Q: The target is an ArsR family transcriptional regulator from Agrobacterium.

Target sequence: MVVVENNLKLQVEASARLLSIMSNSSRIHVLRLLTQREWDVNSLAQHVNLSQSALSQHLKKMRDAKLVEWRQQAQTRYYHCQSNAVLKILDAIADLPYVHHHGVSGADVSHRNTFPL

Starting nanobody, numbered sequentially along the chain: QVQLVESGGGLVQAGGSLRLSCAVSGRILDIDALGWFRQAPGKEREFVAGIGVILGRTYVADSAKGRFTISRDNAKNSVYLQMDSLKPEDTALYYCAARDLFLGGRRTEPESYNYWGQGTQVTVSS

All structures and binding outcomes here are computed, with none measured experimentally.

Does Gly104→Met/Ser112→Tyr in the binder improve or worsen binding?

A: Neither; the prediction is about neutral, so the starting design remains the running best. Gly104 only grazes the target and Ser112 has no stable contact, whereas both replacements pack against target Tyr98. However, the pose shifts, and other contacts are exchanged, with binder Arg99 losing its salt bridge to target Asp95. Gains and losses may cancel.

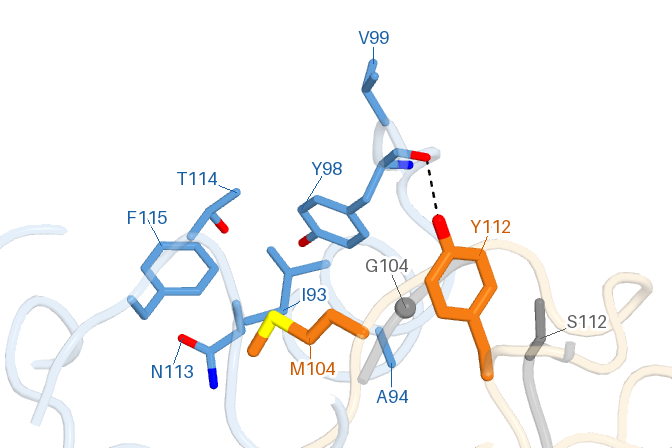
Gly104→Met/Ser112→Tyr near target Tyr98 and Phe115, with old side chains gray, new ones orange and target residues blue. Here and below, any dashes link polar atoms that lie close in one sampled model; the text goes by what most predictions agree on, which may be fewer bonds.

Q: I'm deciding whether to order Asp30→Gly/Leu55→Ala. Does it bind better or worse than the running best?

A: Far worse, by prediction. Binder Asp30 hydrogen-bonds to target His29 and His47, while Leu55 rests against target Asp91. Trimming both probably removes useful contacts, but the variant has no reliable pose, and neither substitution can be singled out.

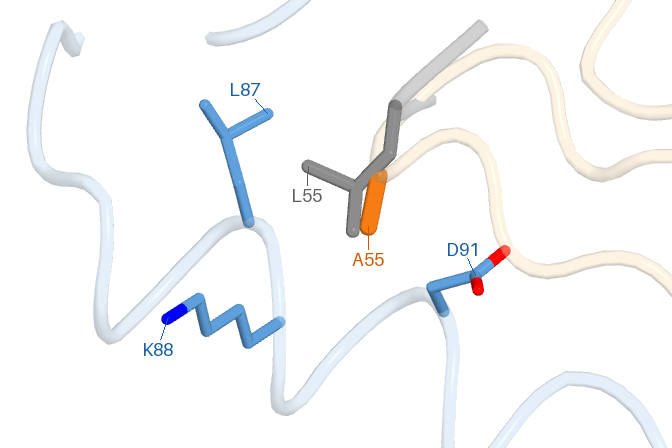
Leu55→Ala beside target Leu87, Lys88 and Asp91.

Q: Assume Arg107→Ile is introduced. Is binding predicted to drop?

A: Yes, it is predicted to drop. Arg107, in the binder's CDR3 loop, forms a salt bridge with target Asp95. Isoleucine still packs there and makes a backbone hydrogen bond, but cannot pair with the acid, suggesting that the positive charge matters.

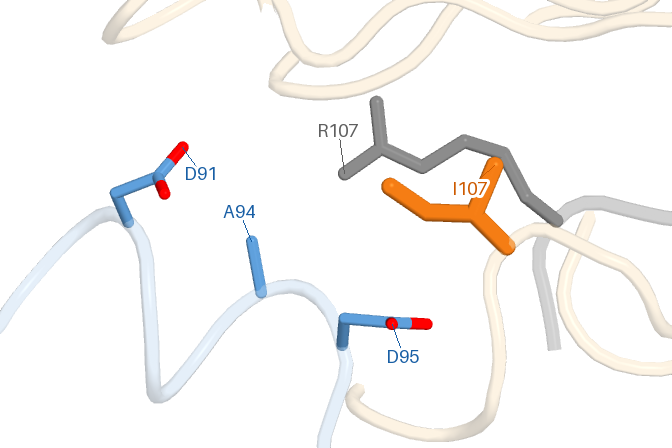
Arg107→Ile beside target Asp91, Ala94 and Asp95.

Q: With Arg107→Asn, is binding increased, decreased or unchanged?

A: Decreased, in the model. No dependable pose emerges, but asparagine is polar and uncharged, so polarity alone appears not to replace the salt bridge to target Asp95.

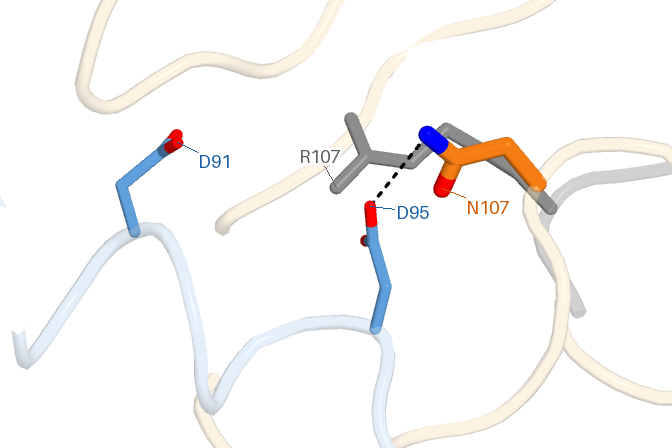
Arg107→Asn beside target Asp91 and Asp95.

Q: Is Asp30→Ser/Tyr113→Glu expected to keep, gain or lose binding?

A: It is expected to lose a great deal. Serine may be unable to replace Asp30 against target His29 and His47. Binder Tyr113 has no lasting target contact but could support the loop. With the pose uncertain, either could be responsible.

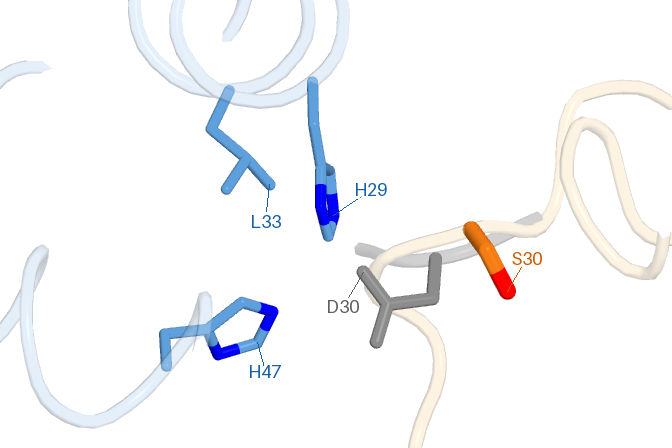
Asp30→Ser, laid onto the earlier design's pose, near target His29, Leu33 and His47.

Q: Does Asp32→Phe/Leu103→Glu improve or worsen binding?

A: It worsens predicted binding. Binder Asp32 only brushes target Arg32 and Ala94, and Leu103 has no regular partner. The variant cannot be placed confidently, so the contacts leave this unexplained.

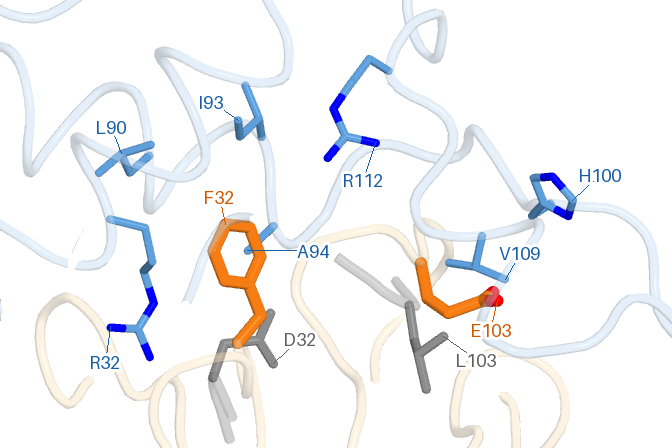
Asp32→Phe/Leu103→Glu with target Arg32, Ala94, His100 and Arg112.

Q: Would Leu29→Gly/Phe102→Tyr bind better or worse than the running best?

A: Worse; computed binding drops. Binder Leu29 lies against target Trp39, and Phe102 against target Ile28. Removing one side chain and adding a hydroxyl to the other could disturb either nonpolar contact, though there is no trustworthy pose to check.

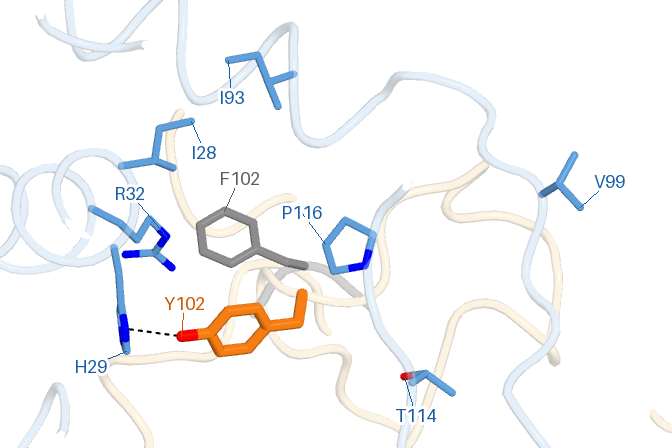
Phe102→Tyr near target Ile28, His29 and Arg32.

Q: Suppose Asn114→Tyr is introduced. Does predicted binding drop?

A: Yes, it is predicted to fall. This CDR3 asparagine has no consistent target contact, and the variant's pose is uncertain, so the contacts offer no reason.

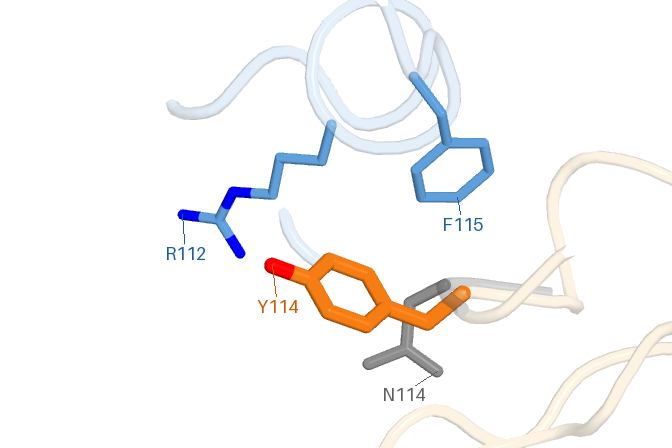
Asn114→Tyr with target Arg112 and Phe115.

Q: Classify binding with Leu29→Asp/Pro110→Glu as increased, decreased or unchanged.

A: Greatly increased, by prediction, and this becomes the running best. In CDR1, Asp29 keeps leucine's packing against target Trp39 and adds a salt bridge to target Arg37. Position 110 has no stable contact before or after. The pose shifts, bringing binder Tyr59 into a hydrogen bond with target Asp95, which loses its salt bridge to binder Arg99. The new charge pair is a plausible cause, although Glu110 may contribute.

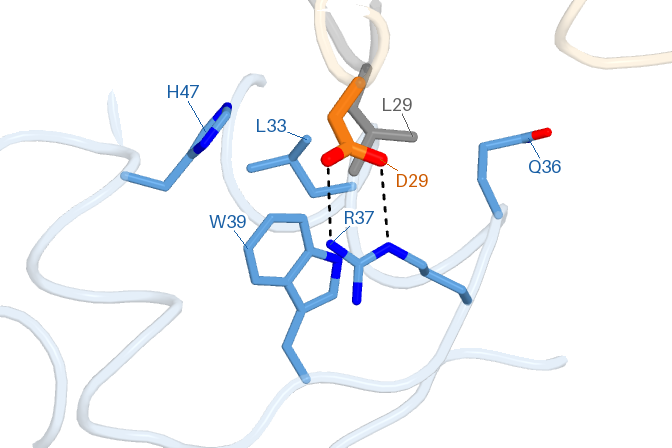
Leu29→Asp beside target Gln36, Arg37 and Trp39.

Q: From that design, should Asp29→Leu/Gly105→Ala keep, gain or lose binding?

A: A large loss is predicted. Leucine still touches target Trp39 but gives up the salt bridge to target Arg37, while Ala105 retains glycine's backbone hydrogen bond to target Leu96. That points toward the lost charge, without clearing alanine.

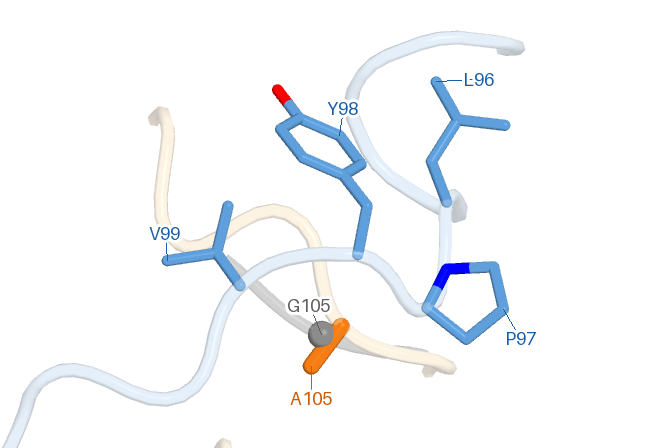
Gly105→Ala near target Leu96, Pro97 and Tyr98.

Q: Does Asp30→Asn/Phe102→Ile improve or worsen binding?

A: It sharply worsens modelled binding. Asn30 preserves the hydrogen bonds to target His29 and His47, but Ile102 loses the packing that Phe102 now has against target His29. The pose moves, and binder Arg27 loses its hydrogen bond to target His47. Either the missing charge or the missing packing could matter.

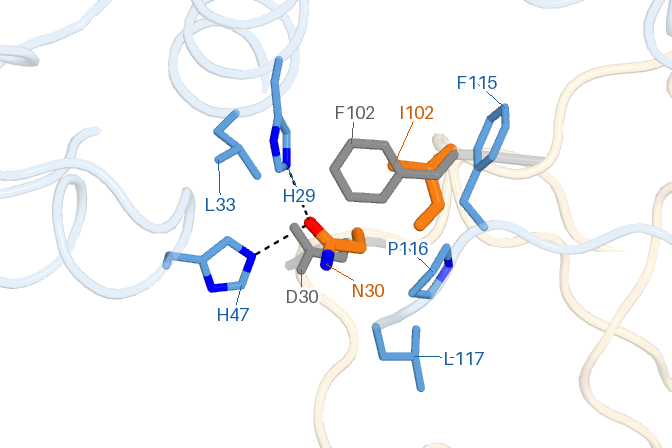
Asp30→Asn/Phe102→Ile with target His29, Leu33 and His47.

Q: If I order Asp29→Phe, should I expect better or worse binding?

A: Expect it to be far worse. The ring packs against target Arg37 and Trp39 in a shifted pose, but the salt bridge is gone. This single substitution suggests that extra nonpolar surface cannot replace an acid here.

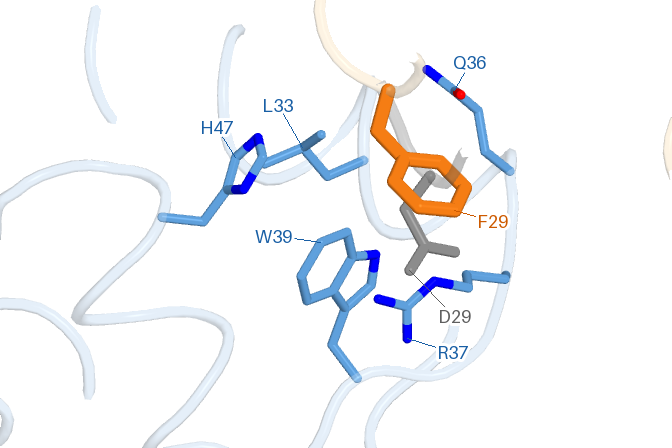
Asp29→Phe beside target Gln36, Arg37 and Trp39.

Q: Assume Asp32→Arg/Ser112→Val is introduced. Is binding predicted to drop?

A: Yes, the predicted drop is steep. Binder Asp32 sits near target Arg32, so an arginine could be repelled, while Ser112 makes no persistent contact. Without a reliable pose or separate substitutions, that remains a guess.

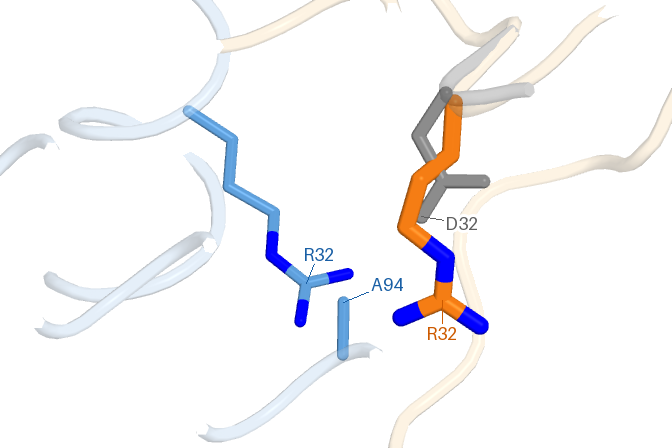
Binder Asp32→Arg beside target Arg32 and Ala94.

Q: Does Asp30→Lys/Glu111→Arg leave binding increased, decreased or unchanged?

A: Greatly decreased, in the model, with no settled pose. Both substitutions reverse a charge. Lysine may suit target His29 and His47 poorly compared with aspartate, though binder Glu111 could matter despite having no steady partner.

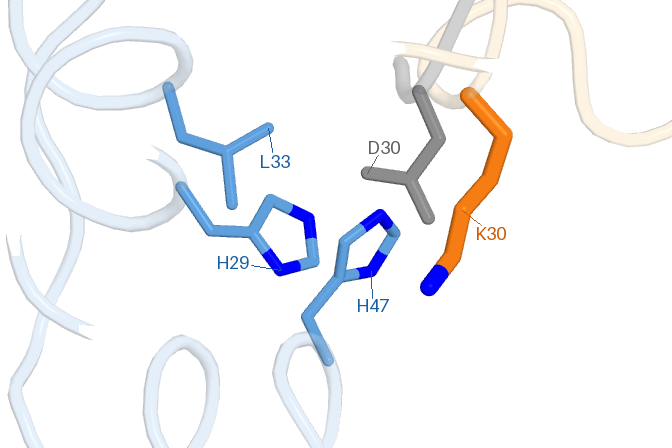
Asp30→Lys near target His29, Leu33 and His47.

Q: Is Arg99→Lys expected to keep, gain or lose binding?

A: It is expected to gain, and becomes the running best. Both side chains, at the start of CDR3, hydrogen-bond to the backbone of target Ala94. The pose shifts, so the slimmer lysine may let the binder settle better, but the contacts themselves do not explain the gain.

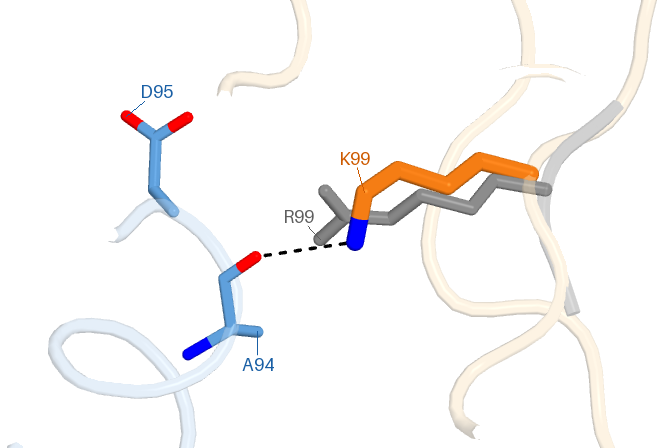
Arg99→Lys beside target Ala94 and Asp95.

Q: Does adding Leu101→Ile/Phe102→Met improve or worsen binding?

A: It improves predicted binding, and both are carried forward. The two positions still pack against target His29, and Ile101 adds packing and a backbone hydrogen bond to target Arg32. Binder Asp32 now forms a salt bridge with that arginine, although binder Asp30 and Ile31 lose some contacts. Closer engagement of target Arg32 may explain the gain, which belongs to the pair.

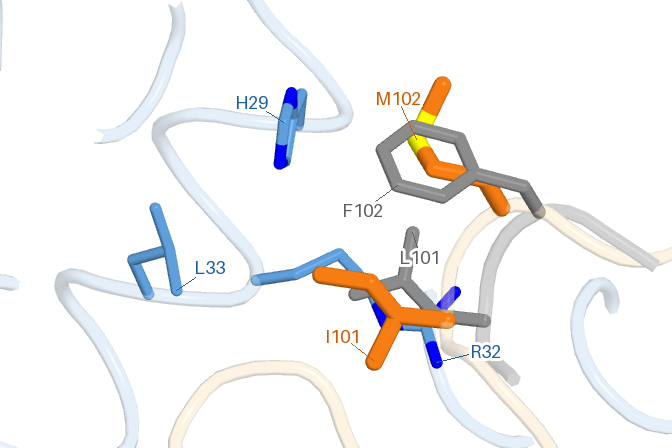
Leu101→Ile/Phe102→Met beside target His29, Arg32 and Leu33.

Q: Would Ser112→Arg bind better or worse than the running best?

A: Worse, by prediction. Unlike serine, arginine reaches target Tyr98, but binder Asp32 stops packing against target Arg32. The added contact may come at the expense of a more useful one.

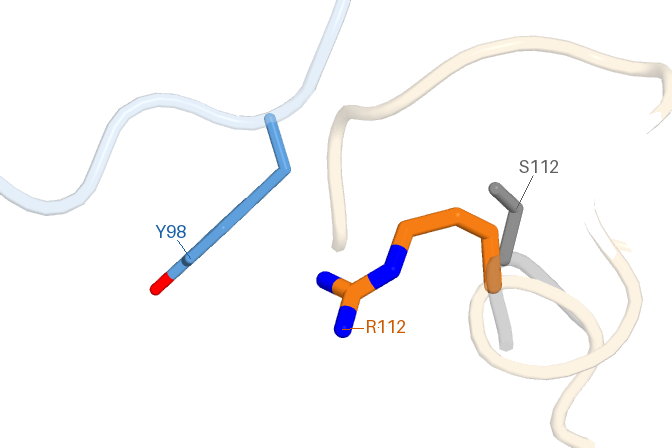
Ser112→Arg beside target Tyr98.

Q: Suppose Asp32→Gly/Tyr59→Arg is introduced. Is binding predicted to drop?

A: Yes, a large drop is predicted. Glycine removes the salt bridge and packing with target Arg32. In CDR2, Arg59 loses tyrosine's hydrogen bond and packing with target Asp95, despite its complementary charge. Either loss could contribute.

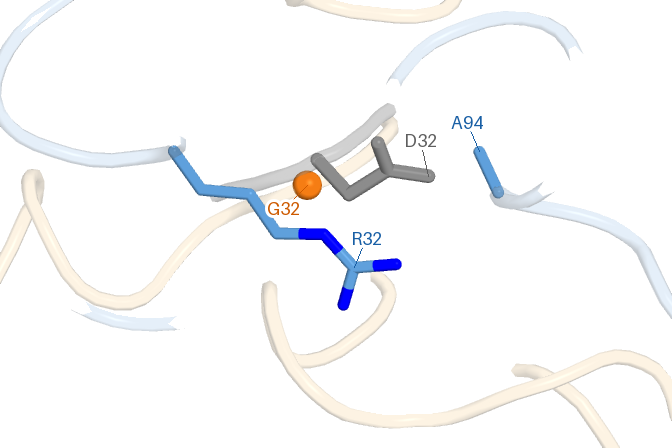
Binder Asp32→Gly beside target Arg32 and Ala94.

Q: Which design is best overall?

A: The one carrying Leu29→Asp/Arg99→Lys/Leu101→Ile/Phe102→Met/Pro110→Glu. It has a confidently modelled interface and is predicted to bind far better than the start.

Final sequence: QVQLVESGGGLVQAGGSLRLSCAVSGRIDDIDALGWFRQAPGKEREFVAGIGVILGRTYVADSAKGRFTISRDNAKNSVYLQMDSLKPEDTALYYCAAKDIMLGGRRTEEESYNYWGQGTQVTVSS

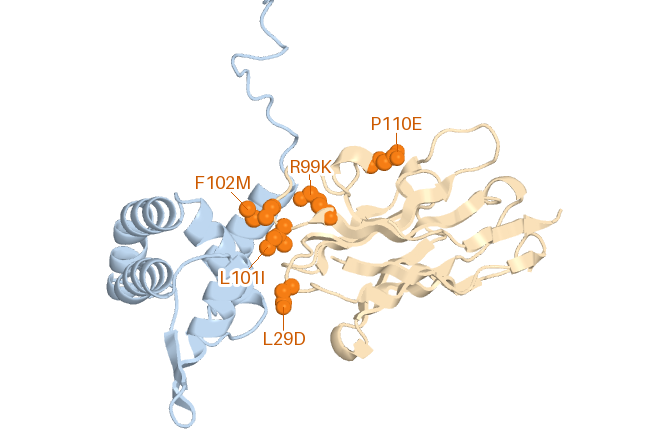
The final complex, with the target pale blue, the binder pale orange and side chains that differ from the start as orange spheres.

Q: What does this target want from a binder?

A: The predictions favor an acidic CDR1, with Asp29 against target Arg37 and Trp39, Asp30 against target His47, and Asp32 against target Arg32. The evidence is cleanest at position 29, since the other two change only alongside another substitution.

Opposite target Asp91 and Asp95, they favor positive charges and hydrogen-bond donors, supplied by binder Arg57, Arg107 and Tyr59. Lysine is preferred to arginine at binder position 99. Nonpolar binder residues complete the modelled interface: Ile54 and Leu55 lie along the target helix bearing Asp91, and Ile101 and Met102 cover target His29.

The predictions argue against neutralizing or reversing the CDR1 acids, removing the charge at binder position 107, or enlarging position 112 merely to reach target Tyr98.